# Side-chain swaps in a nanobody against an alphaproteobacterial endonuclease

The target is an endonuclease from Alphaproteobacteria, or possibly one domain of it: MMFRLLAIPAVALASMLSGTTPATAQSGTVTRHANTPPGLILQGVTVRSGATMLYLSGQLASPLDPASKTPAAQLTIADYGDTKTQTVSILNKIKGILAARGFAMGDIIKMTVFVAGDPKLNGKMDFAGMNDGFKQFFGTTENPNTVARSTVQVAALAGPAFLVEIEVTAAK

The starting binder is a 116-residue nanobody: QLQLVESGGGLVQAGGSLRLSCTASGSALEMGWFRQGPGKEREFVAVILLWNGRIYYVDSVKGRFTISRDNAKNTLYLQMNSLKSEDTAVYYCAATASDSQGFNYWGKGTRVTVSS

Folding the sequences together gives this model.
Amino acid sequence: MMFRLLAIPAVALASMLSGTTPATAQSGTVTRHANTPPGLILQGVTVRSGATMLYLSGQLASPLDPASKTPAAQLTIADYGDTKTQTVSILNKIKGILAARGFAMGDIIKMTVFVAGDPKLNGKMDFAGMNDGFKQFFGTTENPNTVARSTVQVAALAGPAFLVEIEVTAAK
Amino acid sequence: QLQLVESGGGLVQAGGSLRLSCTASGSALEMGWFRQGPGKEREFVAVILLWNGRIYYVDSVKGRFTISRDNAKNTLYLQMNSLKSEDTAVYYCAATASDSQGFNYWGKGTRVTVSS
Repeated sequence: MMFRLLAIPAVALASMLSGTTPATAQSGTVTRHANTPPGLILQGVTVRSGATMLYLSGQLASPLDPASKTPAAQLTIADYGDTKTQTVSILNKIKGILAARGFAMGDIIKMTVFVAGDPKLNGKMDFAGMNDGFKQFFGTTENPNTVARSTVQVAALAGPAFLVEIEVTAAK
Repeated sequence: QLQLVESGGGLVQAGGSLRLSCTASGSALEMGWFRQGPGKEREFVAVILLWNGRIYYVDSVKGRFTISRDNAKNTLYLQMNSLKSEDTAVYYCAATASDSQGFNYWGKGTRVTVSS
């Protein structure tokens, strides 16, 4: 049981052929297309050549009690919270993952939301709860941008305690 | 279910003013006004995004119409000034809510007739 973390730093070396390059590294070209009228989500996003793209794996909520010693397979919906609470948990995790790669929530261009049915709603997805979590991170003072988004109900996620999984793509 | 009740429509002479009101029975994400003129498709007129306060107008009413909201009364207003004959339409209050994608809640409409 020896885990060795081999951290190989990303090589940030300029090309050997380009001594001193122009001041501009490429900048991403992102155009957000609002609906008519504008709303909670975008109609679409155009990304031009030269953007730096980041594709994230789907994220699941963290337990409400980070100190819990209960094995993950035994946790229940109550240990993660309702759809709104799980959405907020996921978006905070995504914010941290993006920041580690030099991206912000405002750089997200595409989101896919997978929602499991909630037993308290007779197996229907809690779409309102998901949106109530989402609106805390998009179209705000802190992040005025919103995203192109699909939301679908799925038969199951990777465990019965999970009500939401969110996958994002960012560009800048 | 979110319910929307409009009032304030009527007959007005060109150059005149009217104020429409819309009272909502619950919370919305955005509220707005749409209109349908004779022989025309419904078009948006003005919308407010309630979570951030941003306001949008169709170009043909900019500078003449003002959308506003009284949060305590859960009421949306449309102040219509410098009215033109082409503003003649049935005006509908509409809303989105957290439980829907798009404008799924509509009032019955209130008729505005602008005479020359």

Numbering runs sequentially along each chain, not by an antibody scheme. All structures and binding outcomes here are computed, not measured.

The site centers on a target loop running from T36 to I41. Binder F34, F44, V47 and F103 gather around target P37, while binder Y56 rests on target P38. Binder W51, N52 and R54 reach a second target loop at G139 and P144, and binder L29, S98 and Q101 meet the target's helical residues between F127 and K135. Each variant is made from the baseline, the best design so far, and compared with it.

## L49F and F103Y

Binder L49 grazes target P38 and G39, and binder F103 lies against target P37. Swapped into the baseline, L49F and F103Y impair predicted binding. The variant has no reliable pose, and the pair cannot show which swap is responsible. Neither is kept.

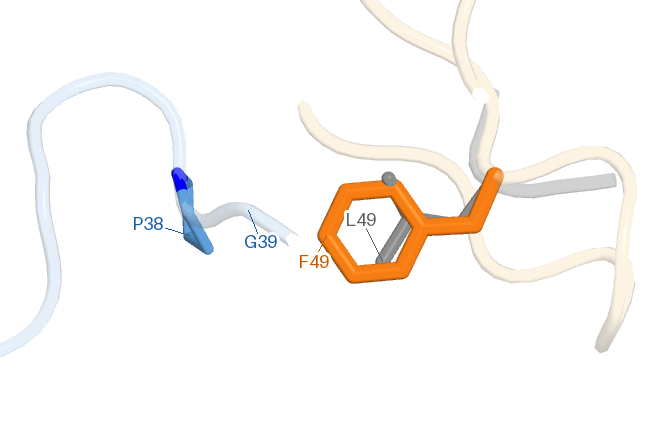
Binder L49F beside target P38 and G39, with the old side chain gray, the new one orange and target residues blue. Only one of the repeated predictions is pictured each time, with dashes for its possible hydrogen bonds; the description keeps to bonds found in a majority of the models.

## E30D

Binder E30 sits against target G39. After E30D, predicted affinity falls far below the baseline, and no dependable pose emerges. Aspartate keeps the charge but is one methylene shorter, so reach or carboxylate placement probably matters. E30 stays.

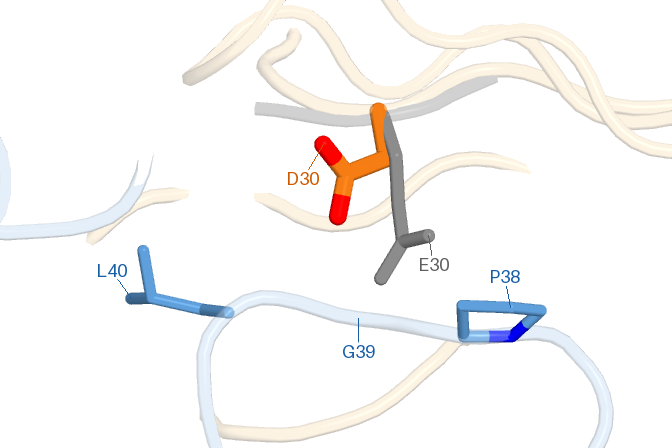
Binder E30D, laid onto the earlier pose, with target P38, G39 and L40.

## L49R, S98R and F103V

Binder L49 and F103 face the target's two prolines, while binder S98 touches target A128 and hydrogen-bonds to N131 and D132. The modelled outcome of L49R, S98R and F103V is a large loss, and all are dropped. No trustworthy pose is available. Removing a ring from target P37 or crowding the helix with arginine could each contribute.

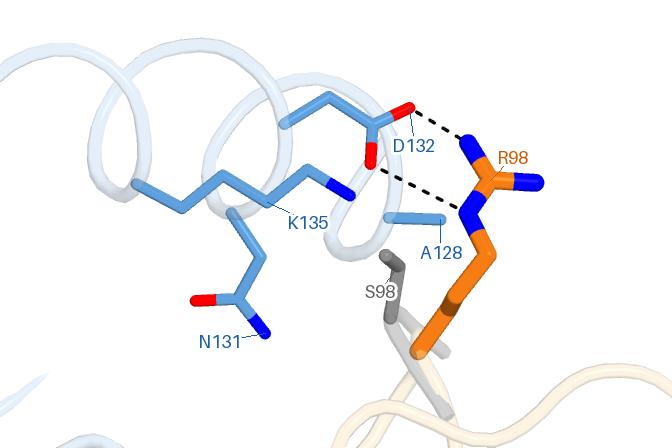
Binder S98R with target A128, N131, D132 and K135.

## L49F and Q101E

Binder Q101 leans on target F127, and binder L49 lightly meets target P38 and G39. Consider L49F with Q101E, a pair that worsens predicted binding. The complex cannot be placed with confidence, so contacts offer no explanation. The starting design remains the baseline.

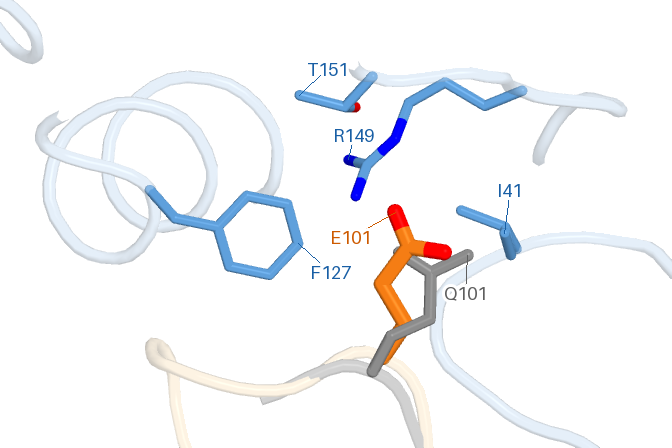
Binder Q101E with target I41, F127, R149 and T151.

## L49F, Q101E and G102E

The same two swaps now come with G102E, at a binder position lacking steady target contact. With all three, the binder is predicted to hold the target more firmly, and this variant becomes the baseline.

Binder F49 settles on target P38 and G39. Binder E101 touches target I41 and F127 and forms a salt bridge with R149. Binder W51 and R54 gain packing against target K135 and P144, respectively. Only G102E separates this variant from the previous one, so it makes the difference in this setting, although E102 has no steady contact either. Replacing a flexible glycine may favor a loop shape that presents its neighbors well.

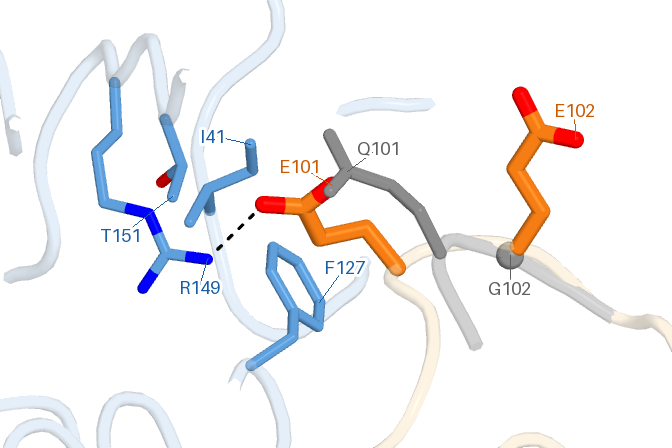
Binder Q101E and G102E, with the old binder laid onto the new pose, near target I41, F127, R149 and T151.

## L29I, R54S and E101R

Binder L29 touches target K135, binder R54 hydrogen-bonds to the backbone of target P144, and binder E101 pairs with target R149. Due to L29I, R54S and E101R, the modelled interaction is severely undermined, and the baseline stands. No reliable pose remains. Arginine facing target R149 would trade attraction for repulsion, but the other swaps may share the blame.

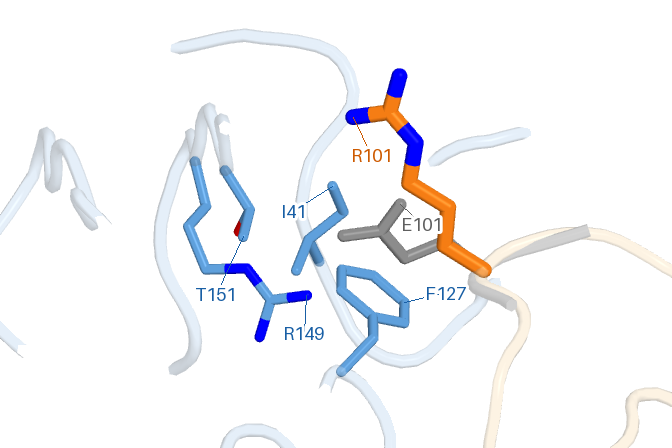
Binder E101R with target I41, F127, R149 and T151.

## F103Y

Binder F103 is one of the rings around target P37. Introduced alone into the baseline, F103Y greatly impairs predicted binding and is discarded. Without a dependable pose the cause is an inference: the added hydroxyl may be crowded, or buried without a partner, in a nonpolar pocket.

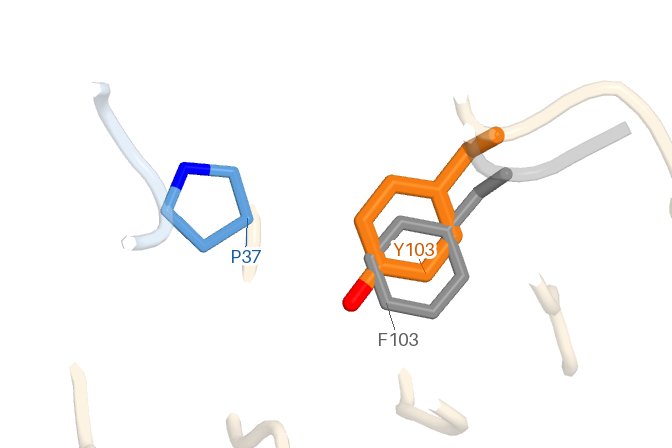
Binder F103Y with target P37.

## L29E

Binder L29 lies against target K135. After L29E, predicted affinity improves over the baseline, and the swap is carried forward.

Binder E29 forms a salt bridge with that lysine, though it also approaches the like charge of target D132. Binder E101 gains a hydrogen bond to target N131, while binder W51 loses its bond to target G139 and binder S98 loses those to target N131 and D132. The new charge pair plausibly outweighs these costs.

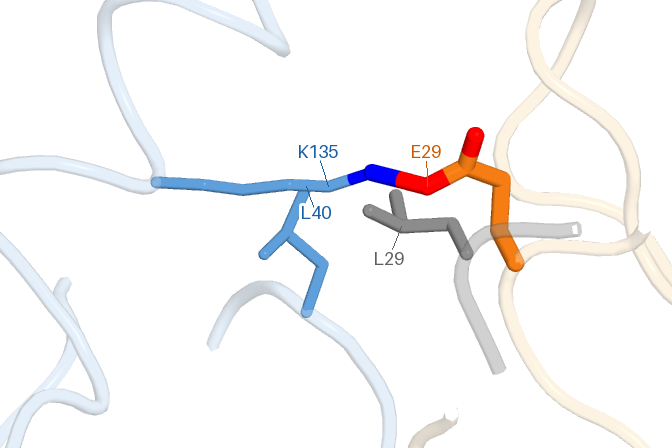
Binder L29E with target L40 and K135.

## I55Y and E101M

Binder I55 has no steady target contact. Binder E101 now touches target L40 and F127, hydrogen-bonds to N131 and pairs with R149. The computed outcome of I55Y and E101M is an improvement, and both join the baseline.

Binder M101 gives up the polar links and nestles against target L40, I41 and F127. A flexible nonpolar chain may suit this patch better than a carboxylate, which is costly to strip of water. Binder Y55 makes no steady contact, but an indirect contribution cannot be excluded.

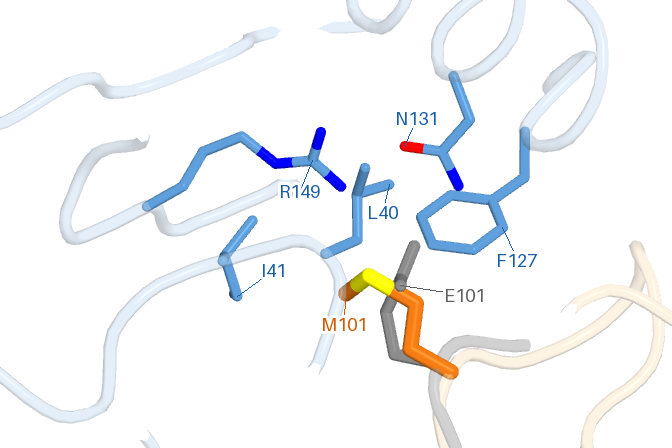
Binder E101M with target L40, I41, F127, N131 and R149.

## E30M and W51D

Binder E30 now only brushes target P38 and G39, while binder W51 spans target L40 and K135. Consider E30M with W51D, which together sharply worsen predicted binding and are not kept. No credible pose results. Losing the broad indole surface is one plausible cause, and losing the glutamate is another.

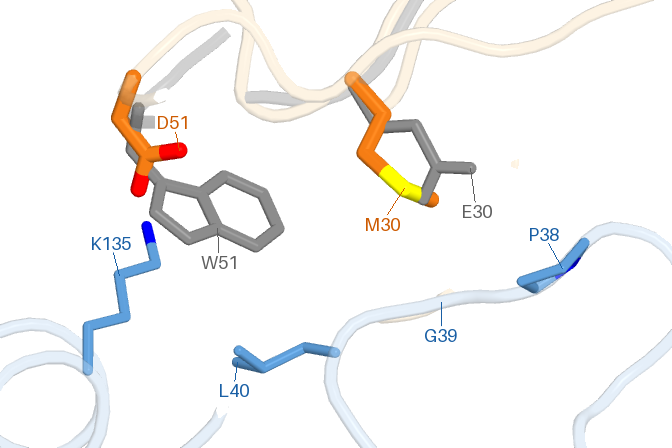
Binder W51D and E30M, laid onto the earlier pose, with target P38, G39, L40 and K135.

## F49W and M101D

Binder F49 covers target P38 and G39, and binder M101 contacts target L40, I41 and F127. With F49W and M101D, the binder is expected to hold the target far less firmly, so the baseline stays.

The pose shifts. Binder W49 adds a hydrogen bond to the backbone of target P38, but binder F44 loses that proline. Binder D101 keeps target F127, bonds to N131 and pairs with R149, yet leaves L40 and I41. The new polar links apparently fail to repay the lost packing, though neither swap is tested alone.

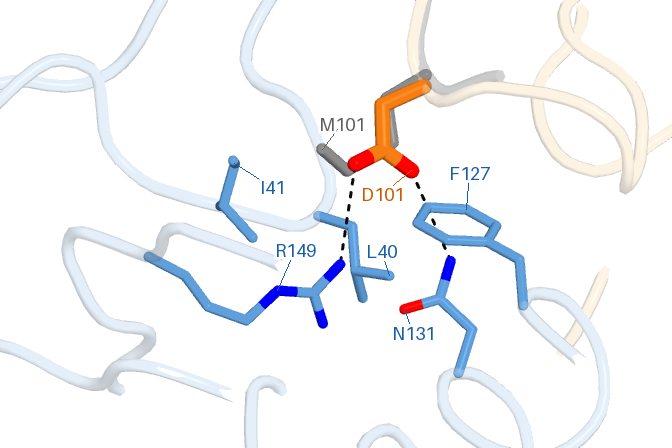
Binder M101D, with the old binder laid onto the new pose, near target L40, I41, F127, N131 and R149.

## R54N

Binder R54 touches target G139 and hydrogen-bonds to the backbone of T140 and P144. Under R54N, the predicted strength of the interaction is essentially undisturbed, and the baseline keeps R54. The pose moves, leaving binder N54 just grazing target T20. The arginine's bonds may be worth little, or the new pose may compensate for them.

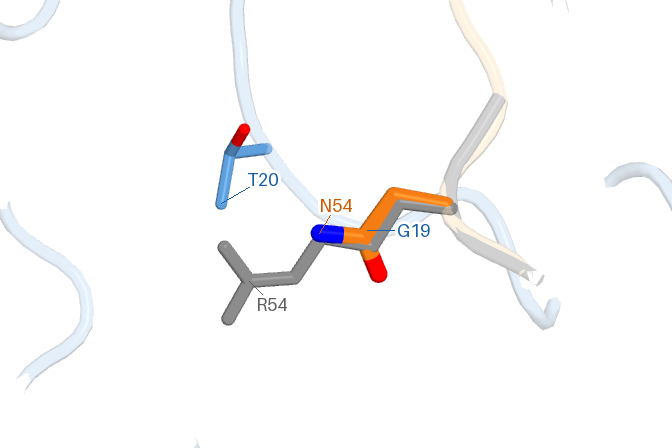
Binder R54N, with the old binder laid onto the new pose, near target G19 and T20.

## V47L, R54Y and D99Y

Binder V47 abuts target P37, binder R54 reaches the second target loop, and binder D99 skims target F127. Swapped into the baseline, V47L, R54Y and D99Y strongly impair predicted binding and are dropped. No reliable pose shows why. Leucine might overfill the proline pocket, but either tyrosine could also interfere.

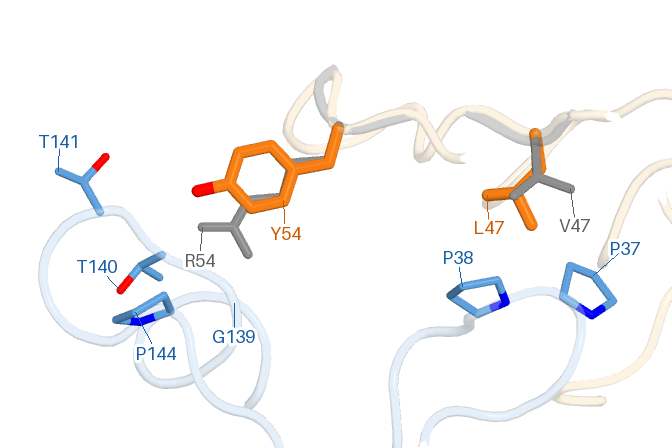
Binder R54Y and V47L, laid onto the earlier pose, with target P37, P38, G139, T140, T141 and P144.

## Y56W and D99L

Binder Y56 rests on target P38, and binder D99 scarcely reaches target F127. After Y56W and D99L, predicted affinity is greatly diminished, and the baseline is unchanged.

In a shifted pose, binder W56 touches target P22 and P38, binder L99 meets target F127, and binder Y55 reaches target G19. However, binder F44 and F49 both lose target P38, and binder R54 loses its bond to target T140. The added peripheral contacts seem to come at the expense of the central fit.

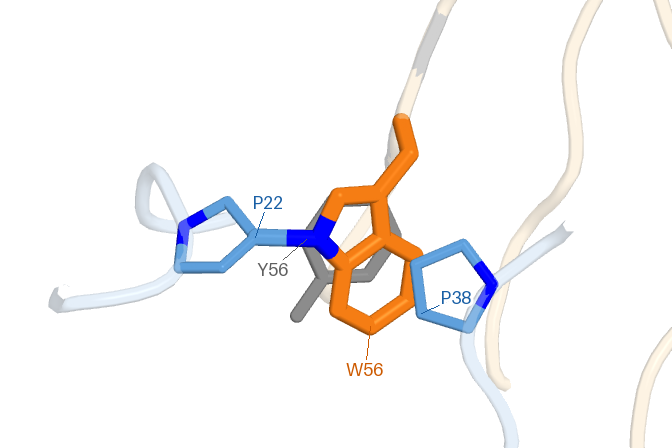
Binder Y56W, with the old binder laid onto the new pose, near target P22 and P38.

## E30F

Binder E30 makes only glancing contact with target P38 and G39. The modelled outcome of E30F is a large loss, and glutamate stays. Binder F30 does lie against target G39 and L40, so the contacts do not explain the result. Since the aspartate and methionine variants also fare badly, glutamate's length and charge together may support the binder's own conformation.

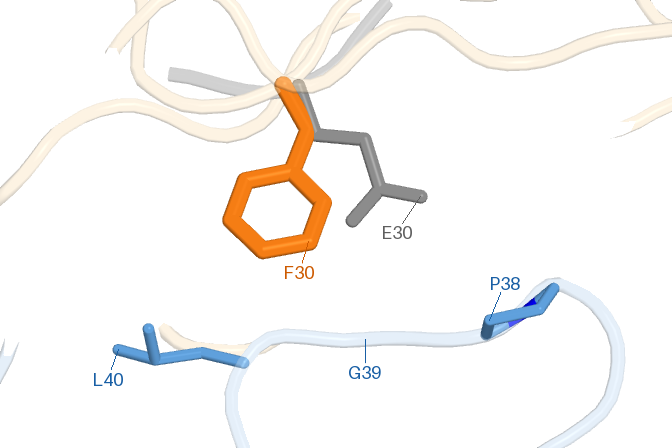
Binder E30F with target P38, G39 and L40.

## The design with L29E, L49F, I55Y, Q101M and G102E

The best design overall has a confidently modelled interface and far better predicted binding than the start: QLQLVESGGGLVQAGGSLRLSCTASGSAEEMGWFRQGPGKEREFVAVIFLWNGRYYYVDSVKGRFTISRDNAKNTLYLQMNSLKSEDTAVYYCAATASDSMEFNYWGKGTRVTVSS

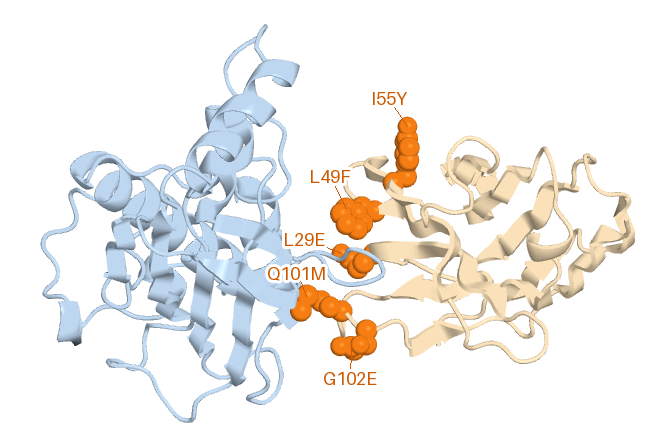
The whole final complex, with the target pale blue, the binder pale orange and side chains that differ from the start as orange spheres.

## What this target wants from a binder

The predictions favor a snug, largely aromatic cradle for target P37 and P38, built from binder F34, F44, V47, F49, Y56 and F103. Around it, they favor glutamate at binder 29 opposite target K135, tryptophan retained at binder 51 across target L40 and K135, and a flexible nonpolar chain at binder 101 against target L40, I41 and F127, although that methionine arrives together with binder Y55. Glutamates at binder 30 and 102 are favored despite little direct contact, whereas binder 54 tolerates asparagine.

The predictions disfavor a hydroxyl at binder 103 and every tested replacement of binder E30. On the weaker evidence of combined swaps, they also disfavor arginine or aspartate at binder 101 and further bulk at binder 47, 49 or 56. An extra salt bridge or hydrogen bond does not ensure better predicted binding when packing around the target's prolines is lost.